Designing a minibinder for an actinomycete zinc-finger protein

How can a small helical protein grip a surface made mostly of loops, where acidic side chains lie among cysteines, aromatic rings and exposed backbone? Polar groups give up contact with water when they are covered, so a binder has to repay that cost while also fitting the nonpolar patches between them. This is the problem posed by the target here, a transcription factor zinc-finger domain-containing protein from Actinomycetes.

Target sequence: MLVMPAQLVCPRCEQDWVRPYRFKADGTSFLLCTECDSLWWPDEAVAVARAHFLDDVVAARLGVEGNPWSDRVWADVIEPAPDFRR

Starting binder, 82 residues: SPLDEGRRLLRNYMAARSDLERDRIARQIIRLIVTLASPGKRKRLRPELNEAFAIEKEMREGKKPSPEEARVILDIISDLAN

This is the structural model for those sequences.
Amino acid sequence: MLVMPAQLVCPRCEQDWVRPYRFKADGTSFLLCTECDSLWWPDEAVAVARAHFLDDVVAARLGVEGNPWSDRVWADVIEPAPDFRR
Amino acid sequence: SPLDEGRRLLRNYMAARSDLERDRIARQIIRLIVTLASPGKRKRLRPELNEAFAIEKEMREGKKPSPEEARVILDIISDLAN
């Protein structure tokens, strides 16, 4: 059986599906809505109350204050993880 | 105030010198909107939110909003903040 399909609609913005991504540095996986940048860890319910923001998560992991994208792009840090659902 | 922040973000978007910067600012506007949107307001203001998100998607792609489109964004921020 396939695990959760990539058809789960983002509960915060309702503009697109959440999709699996991972951090390139260590392979840690997460779910992301690329329309509003809401982020959920795999063991969390995909709900508004549990939503994180990508920018905050990345800033904390990189040890930067403020905008983590001032000198880097998403592809430097994260990548799609289409096989995460296993 | 949220409306003042929305105006500042739109000014910065219009002054931005690269597509990367425009994308980042548009995402900050989206973050402001979703942060302000309580569950009840999300339901009541769904059509207005959908319009604002459509404008923001084009802004992330580098299309500067028209004055009318900028008004839509500021109106939803104002409505959500109240």

All structures and outcomes here are computed, and none comes from a binding measurement. The binder faces the target with its second and third helices. Each mutant is made from, and compared with, the best design so far, called the parent.

Binder I30, in helix 2, rests against target C36. What does I30H do?

Result: The mutant underperforms badly in silico, and no reliable binding pose emerges. A polar imidazole ring is probably a poor substitute for a hydrocarbon side chain beside this cysteine.

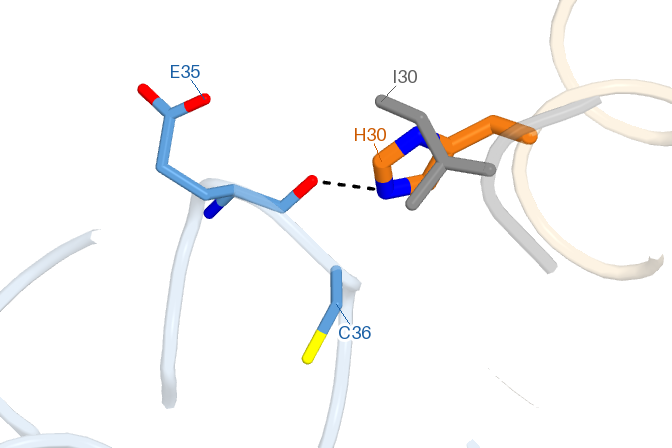
The I30H change near target E35 and C36, with the old side chain gray, the new one orange and target residues blue. The close-ups each come from a single predicted structure, whose polar contacts are dashed; some don't hold up in repeat predictions, and the text doesn't count them.

Binder R27, in helix 2, forms a salt bridge with target D37, hydrogen-bonds to the backbone of T34 and lies against W74. How does R27N fare?

Result: It is predicted to bind far worse, and its placement on the target is uncertain. Asparagine is short and neutral, so it likely cannot span the same partners.

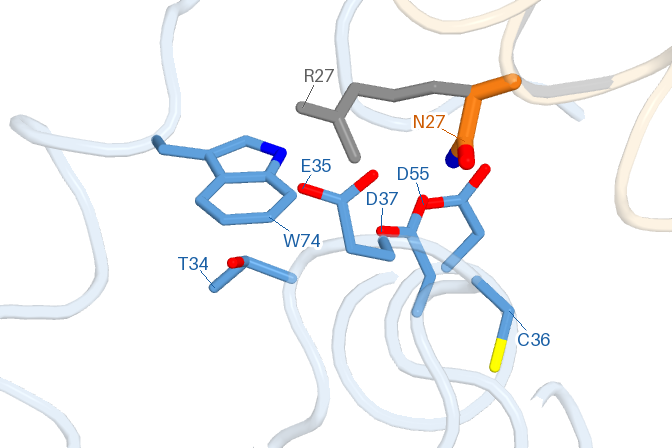
R27N overlaid on the parent's pose, with target T34, D37 and W74 among the residues shown.

Binder K57, in helix 3, only grazes target E35. What follows from K57R?

Result: This mutant outperforms the starting design in silico and becomes the parent. R57 lies along target E35, forms a salt bridge with it and hydrogen-bonds to Q15, while binder R42 loses touch with target V48. The charge is unchanged, so the gain probably comes from arginine's reach and its broad hydrogen-bonding tip.

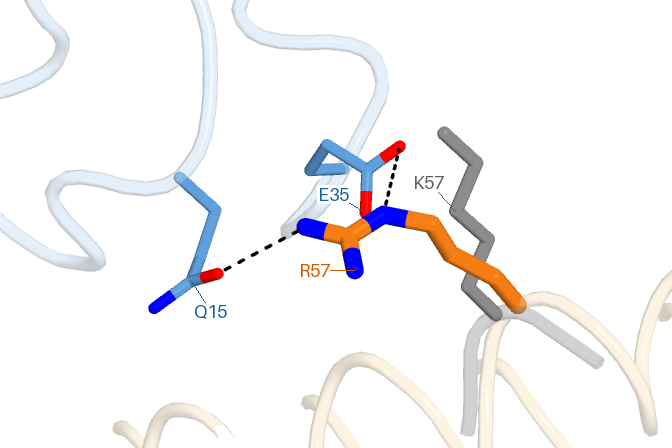
K57R beside target Q15 and E35.

Binder R60, a turn further along helix 3, pairs with the charge of target E35 and hydrogen-bonds to the backbone of T34 and E35. What is the effect of R60D?

Result: Predicted binding is much worse, with no dependable pose. Aspartate's side chain cannot donate those hydrogen bonds, and its negative charge may repel target E35.

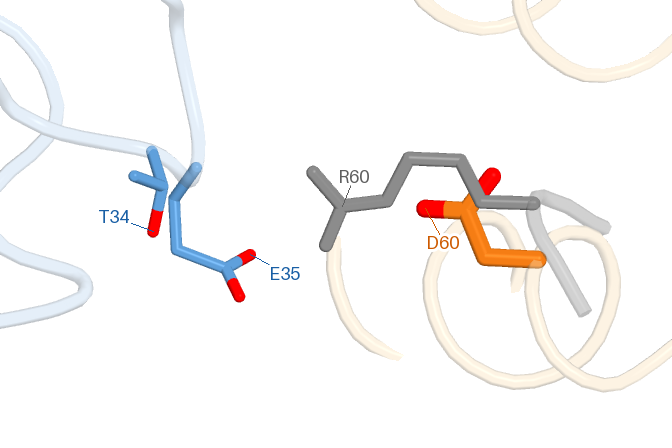
R60D overlaid on the parent's pose, near target T34 and E35.

Binder F53, in helix 3, sits against target C13, Q15 and E35. How does F53L compare?

Result: The mutant is predicted to bind worse. Leucine still meets target C13 and Q15 but not E35, and binder R57 also stops packing against E35. The smaller side chain seems to fill this space less completely.

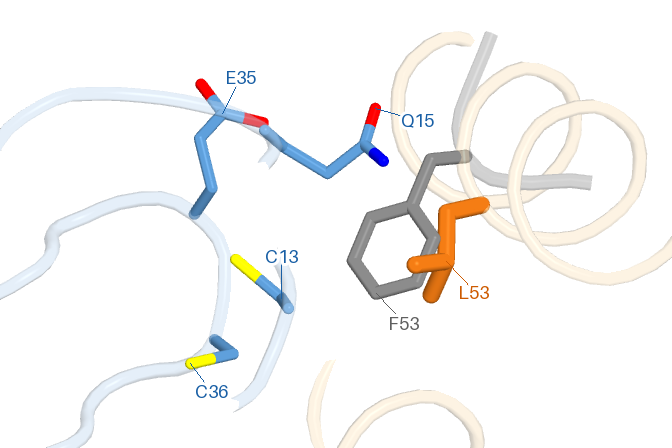
Binder F53L with target C13, Q15, E35 and C36.

Binder R27 still links target T34, D37 and W74. What happens with histidine there, in R27H?

Result: It underperforms the parent by a wide margin in silico. Histidine touches target D37 and hydrogen-bonds to it, but the salt bridge and the contacts with T34 and W74 are gone. Reaching D37 alone is apparently no substitute for arginine's length and charge.

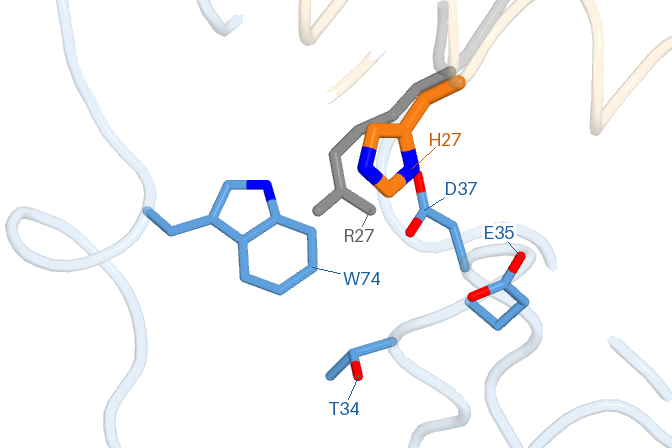
R27H with target T34, E35, D37 and W74.

The ring of binder F53 covers target C13, Q15 and E35. What does isoleucine do in its place, in F53I?

Result: Binding is predicted to be far worse, and the binder cannot be placed with confidence. Isoleucine lacks the broad ring and, unlike leucine, branches next to the backbone, which may make it a more awkward fit in this helix.

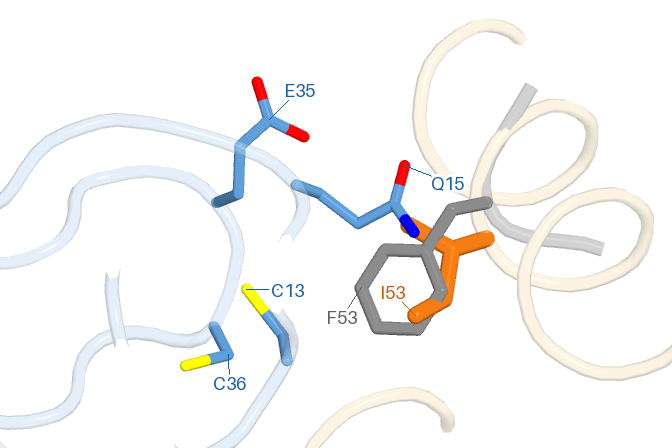
Binder F53I with target C13, Q15, E35 and C36.

Binder R31, in helix 2, lies against the target's own F53 and makes a salt bridge with target D56. Where does R31N leave the design?

Result: The design underperforms heavily in silico and has no well-defined pose. Asparagine presumably offers neither the long stem for the ring nor the charge for the carboxylate.

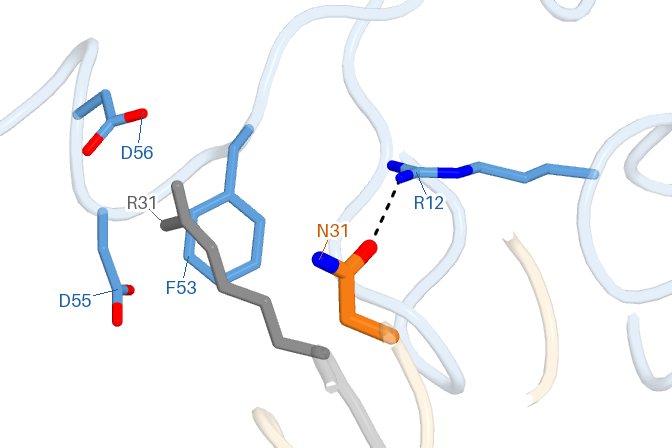
R31N near target R12, F53, D55 and D56.

Binder L49, in helix 3, makes only glancing contact with target Q15. What comes of L49Y?

Result: The mutant is predicted to bind better, so L49Y joins K57R in the parent. Tyrosine rests on target C13 and hydrogen-bonds to its backbone. Binder V34 now reaches C13 too, and binder R42 gains a salt bridge with target E14 and a hydrogen bond to the backbone of P11. A ring tipped with a hydroxyl seems to suit this loop, which offers both a packing surface and exposed backbone.

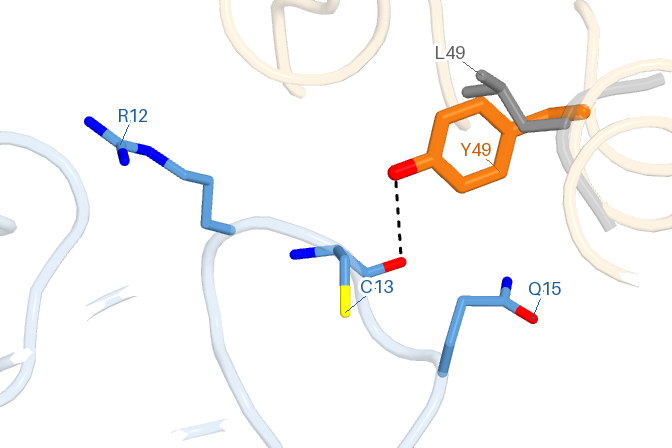
L49Y beside target R12, C13 and Q15.

In this parent, binder R31 keeps its contacts with target F53 and D56. How does R31W perform?

Result: It is predicted to bind much worse, with no trustworthy pose. Tryptophan could in principle pack against a phenylalanine, but it cannot form the salt bridge, and its rigid bulk may not fit.

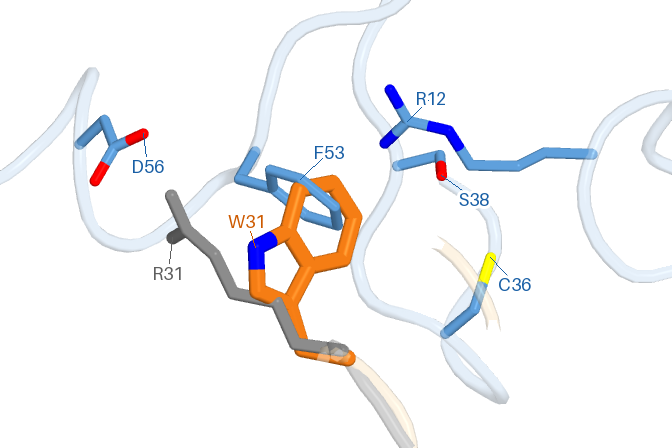
R31W overlaid on the parent's pose, with target R12, C36, S38, F53 and D56.

Binder R42, in helix 3, hydrogen-bonds to the backbone of target P11 and R12 and lies against E14 in a salt bridge. What does R42K do?

Result: The mutant underperforms sharply in silico, and its pose is unresolved. Keeping the positive charge is evidently not enough, though without a reliable structure the cause is unclear.

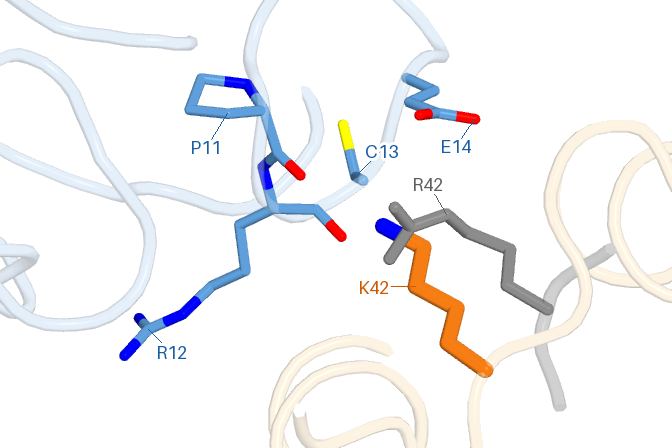
R42K overlaid on the parent's pose, along target P11, R12, C13 and E14.

Binder R24, in helix 2, touches target N67, while binder R42 engages target P11, R12 and E14. What happens when R24F and R42I are made together?

Result: The pair outperforms the parent in silico, and both changes are carried forward. F24 lies against target N67 and W69. I42 keeps contact with target E14 but gives up the salt bridge and backbone hydrogen bonds. Aromatic packing against W69 may outweigh those losses, but neither change is tested alone, so neither can take the credit. Since this design does well without R42's polar contacts, their loss is at most a partial explanation for R42K.

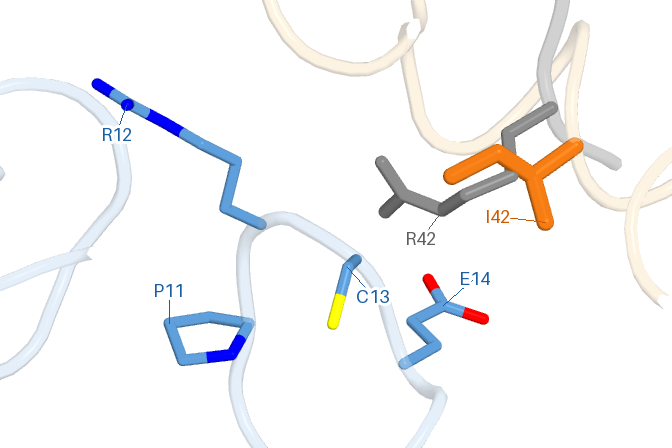
R42I along target P11, R12, C13 and E14.

Binder I30 still sits against target C36. How does its isomer fare, in I30L?

Result: Predicted binding is far worse. Leucine loses the contact with target C36 and merely brushes E35. Taken with I30H, this suggests that the position depends on isoleucine's particular shape, beyond its being nonpolar.

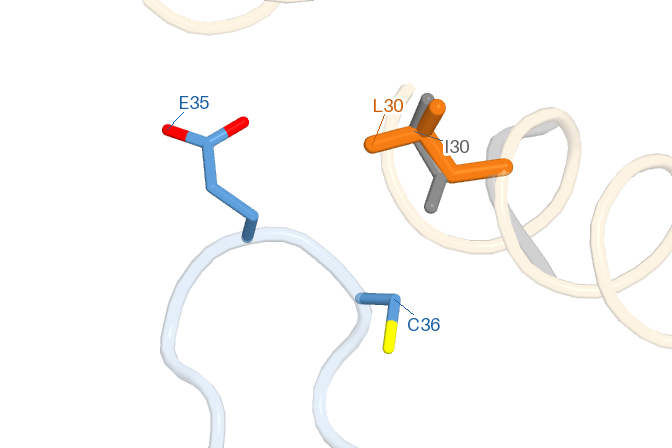
I30L near target E35 and C36.

Binder Q28, in helix 2, hydrogen-bonds to target D55. What is the effect of Q28I?

Result: In silico the mutant greatly underperforms, and no convincing pose is found. Isoleucine cannot make that bond, and may leave the target's carboxylate facing a nonpolar group.

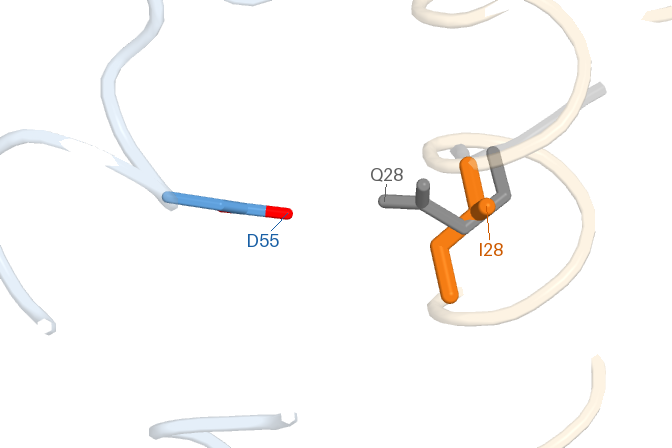
Q28I beside target D55.

Binder V34, in helix 2, nestles among target R12, C13, C36 and F53, and binder R57 engages target Q15 and E35. What follows from combining V34Y with R57T?

Result: The combination is predicted to bind much worse and lacks a reliable pose. Tyrosine may crowd valine's niche, and threonine may fall short of arginine's partners. Either change, or both, could be responsible.

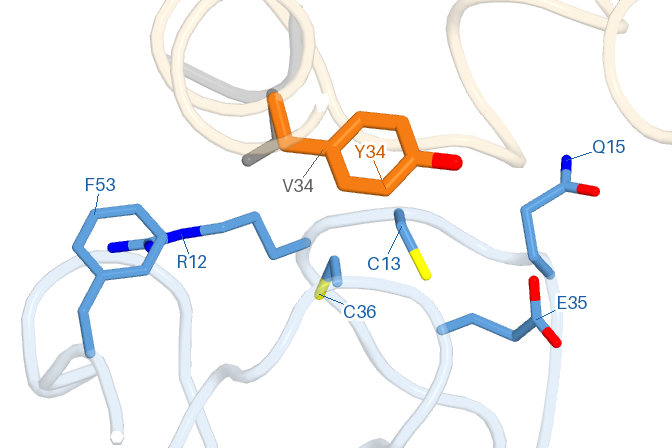
V34Y overlaid on the parent's pose, among target residues including R12, C13, C36 and F53.

Binder R31 continues to bridge target F53 and D56. How does R31V compare?

Result: It underperforms severely in silico. Valine still touches target F53, but the salt bridge with D56 disappears and the binder shifts. Binder I42 no longer packs against target E14, nor binder Y49 against target Q15. The charge pair may therefore help to position the whole interface.

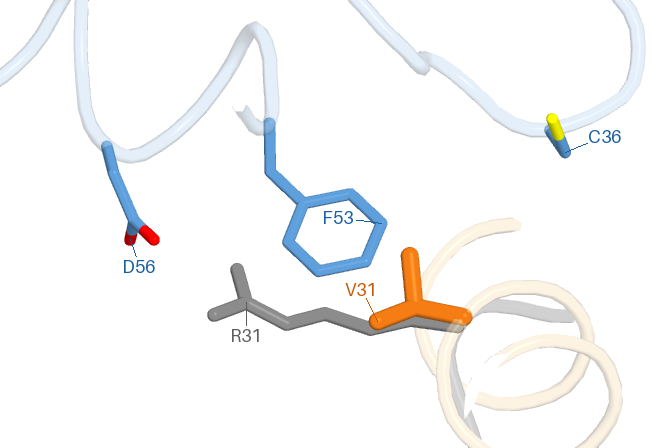
R31V with target C36, F53 and D56.

Binder N50, in helix 3, hydrogen-bonds to target Q15, and binder R31 meets target F53 and D56 as before. What do R31I and N50S do together?

Result: This mutant is predicted to bind far worse, and its placement is doubtful. Losing the salt bridge would fit the other changes at position 31, but the part played by the shorter serine cannot be separated out.

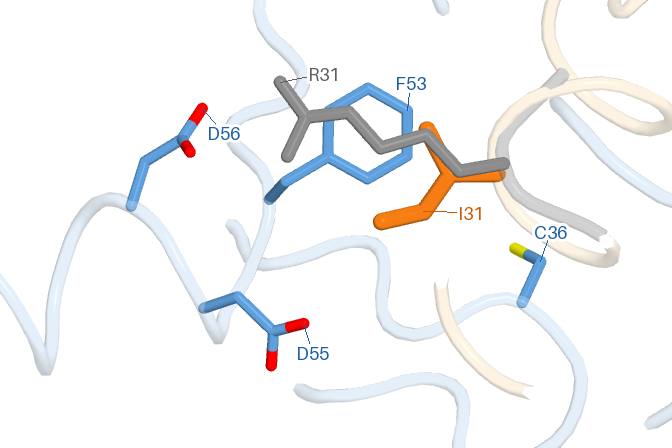
R31I overlaid on the parent's pose, with target C36, F53, D55 and D56.

Binder E56, in helix 3, and binder R71, in helix 4, make no consistent contact with the target. What comes of E56L with R71D?

Result: The mutant is about level with the parent in silico, and the parent is kept. Neither new side chain settles against the target, which probably explains the tolerance. Binder R27 loses its hydrogen bond to the backbone of target T34, suggesting that this bond alone is not decisive.

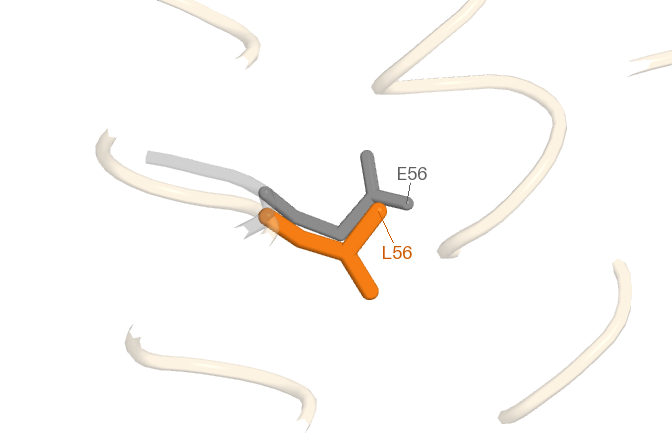
E56L on the binder, with no target residue near enough to be drawn.

In the current parent, which carries Y49 a helical turn away, binder F53 touches target C13 and Q15. What does F53L do in this setting?

Result: Here it is predicted to bind far worse. Leucine keeps target Q15 but loses C13, and binder Y49 comes away from Q15, although binder R60 gains packing against target E35. The phenylalanine ring may support its neighbors as well as covering the target itself.

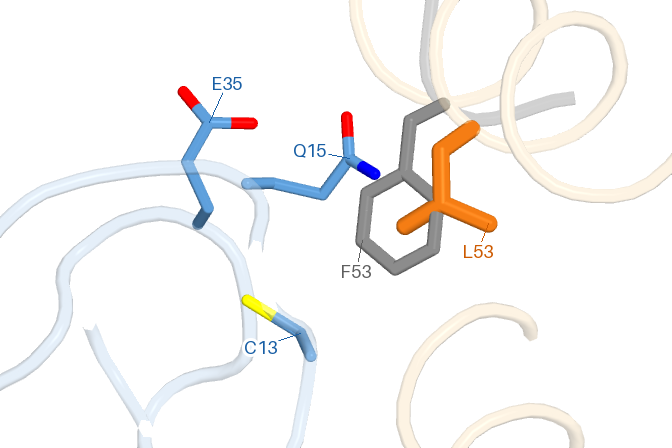
Binder F53L with target C13, Q15 and E35.

The best design overall carries R24F, R42I, L49Y and K57R. It is predicted to bind far better than the starting design, and its interface is modelled with confidence.

Final binder: SPLDEGRRLLRNYMAARSDLERDFIARQIIRLIVTLASPGKIKRLRPEYNEAFAIEREMREGKKPSPEEARVILDIISDLAN

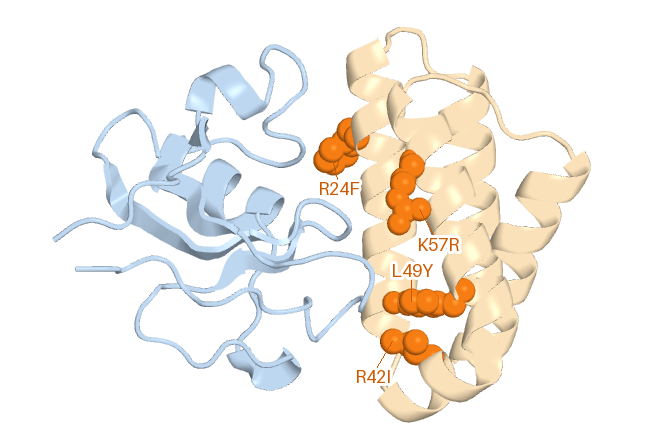
The whole final complex, with the target pale blue, the binder pale orange and the side chains that differ from the start as orange spheres.

The predictions favor a binder that meets this target's acidic groups with long, positive side chains. Binder R27 pairs with target D37, binder R31 with target D56, and binder R57 and R60 with target E35. Arginine seems to suit these positions because it also lies against a neighboring ring or donates further hydrogen bonds, and at position 57 it is preferred even to lysine. Binder Q28 and N50 add neutral hydrogen-bonding partners for target D55 and Q15, though only Q28 is tested alone.

Around target C13 and C36, the predictions favor closely fitted packing: isoleucine at binder position 30, phenylalanine at 53 and a tyrosine at 49 that also bonds to the target's backbone. Compact V34 sits in the same patch. F24, against target W69, and I42, against target E14, are supported as a pair.

The changes to avoid are those that shorten, neutralize or reverse the charge of the arginines facing target D37, D56 and E35, or that put a nonpolar side chain opposite D55. Swaps that look conservative also need care, since binder I30L, F53L and R42K are all predicted to bind worse. At this site, the predictions favor matching a side chain's reach and shape as well as its chemical class.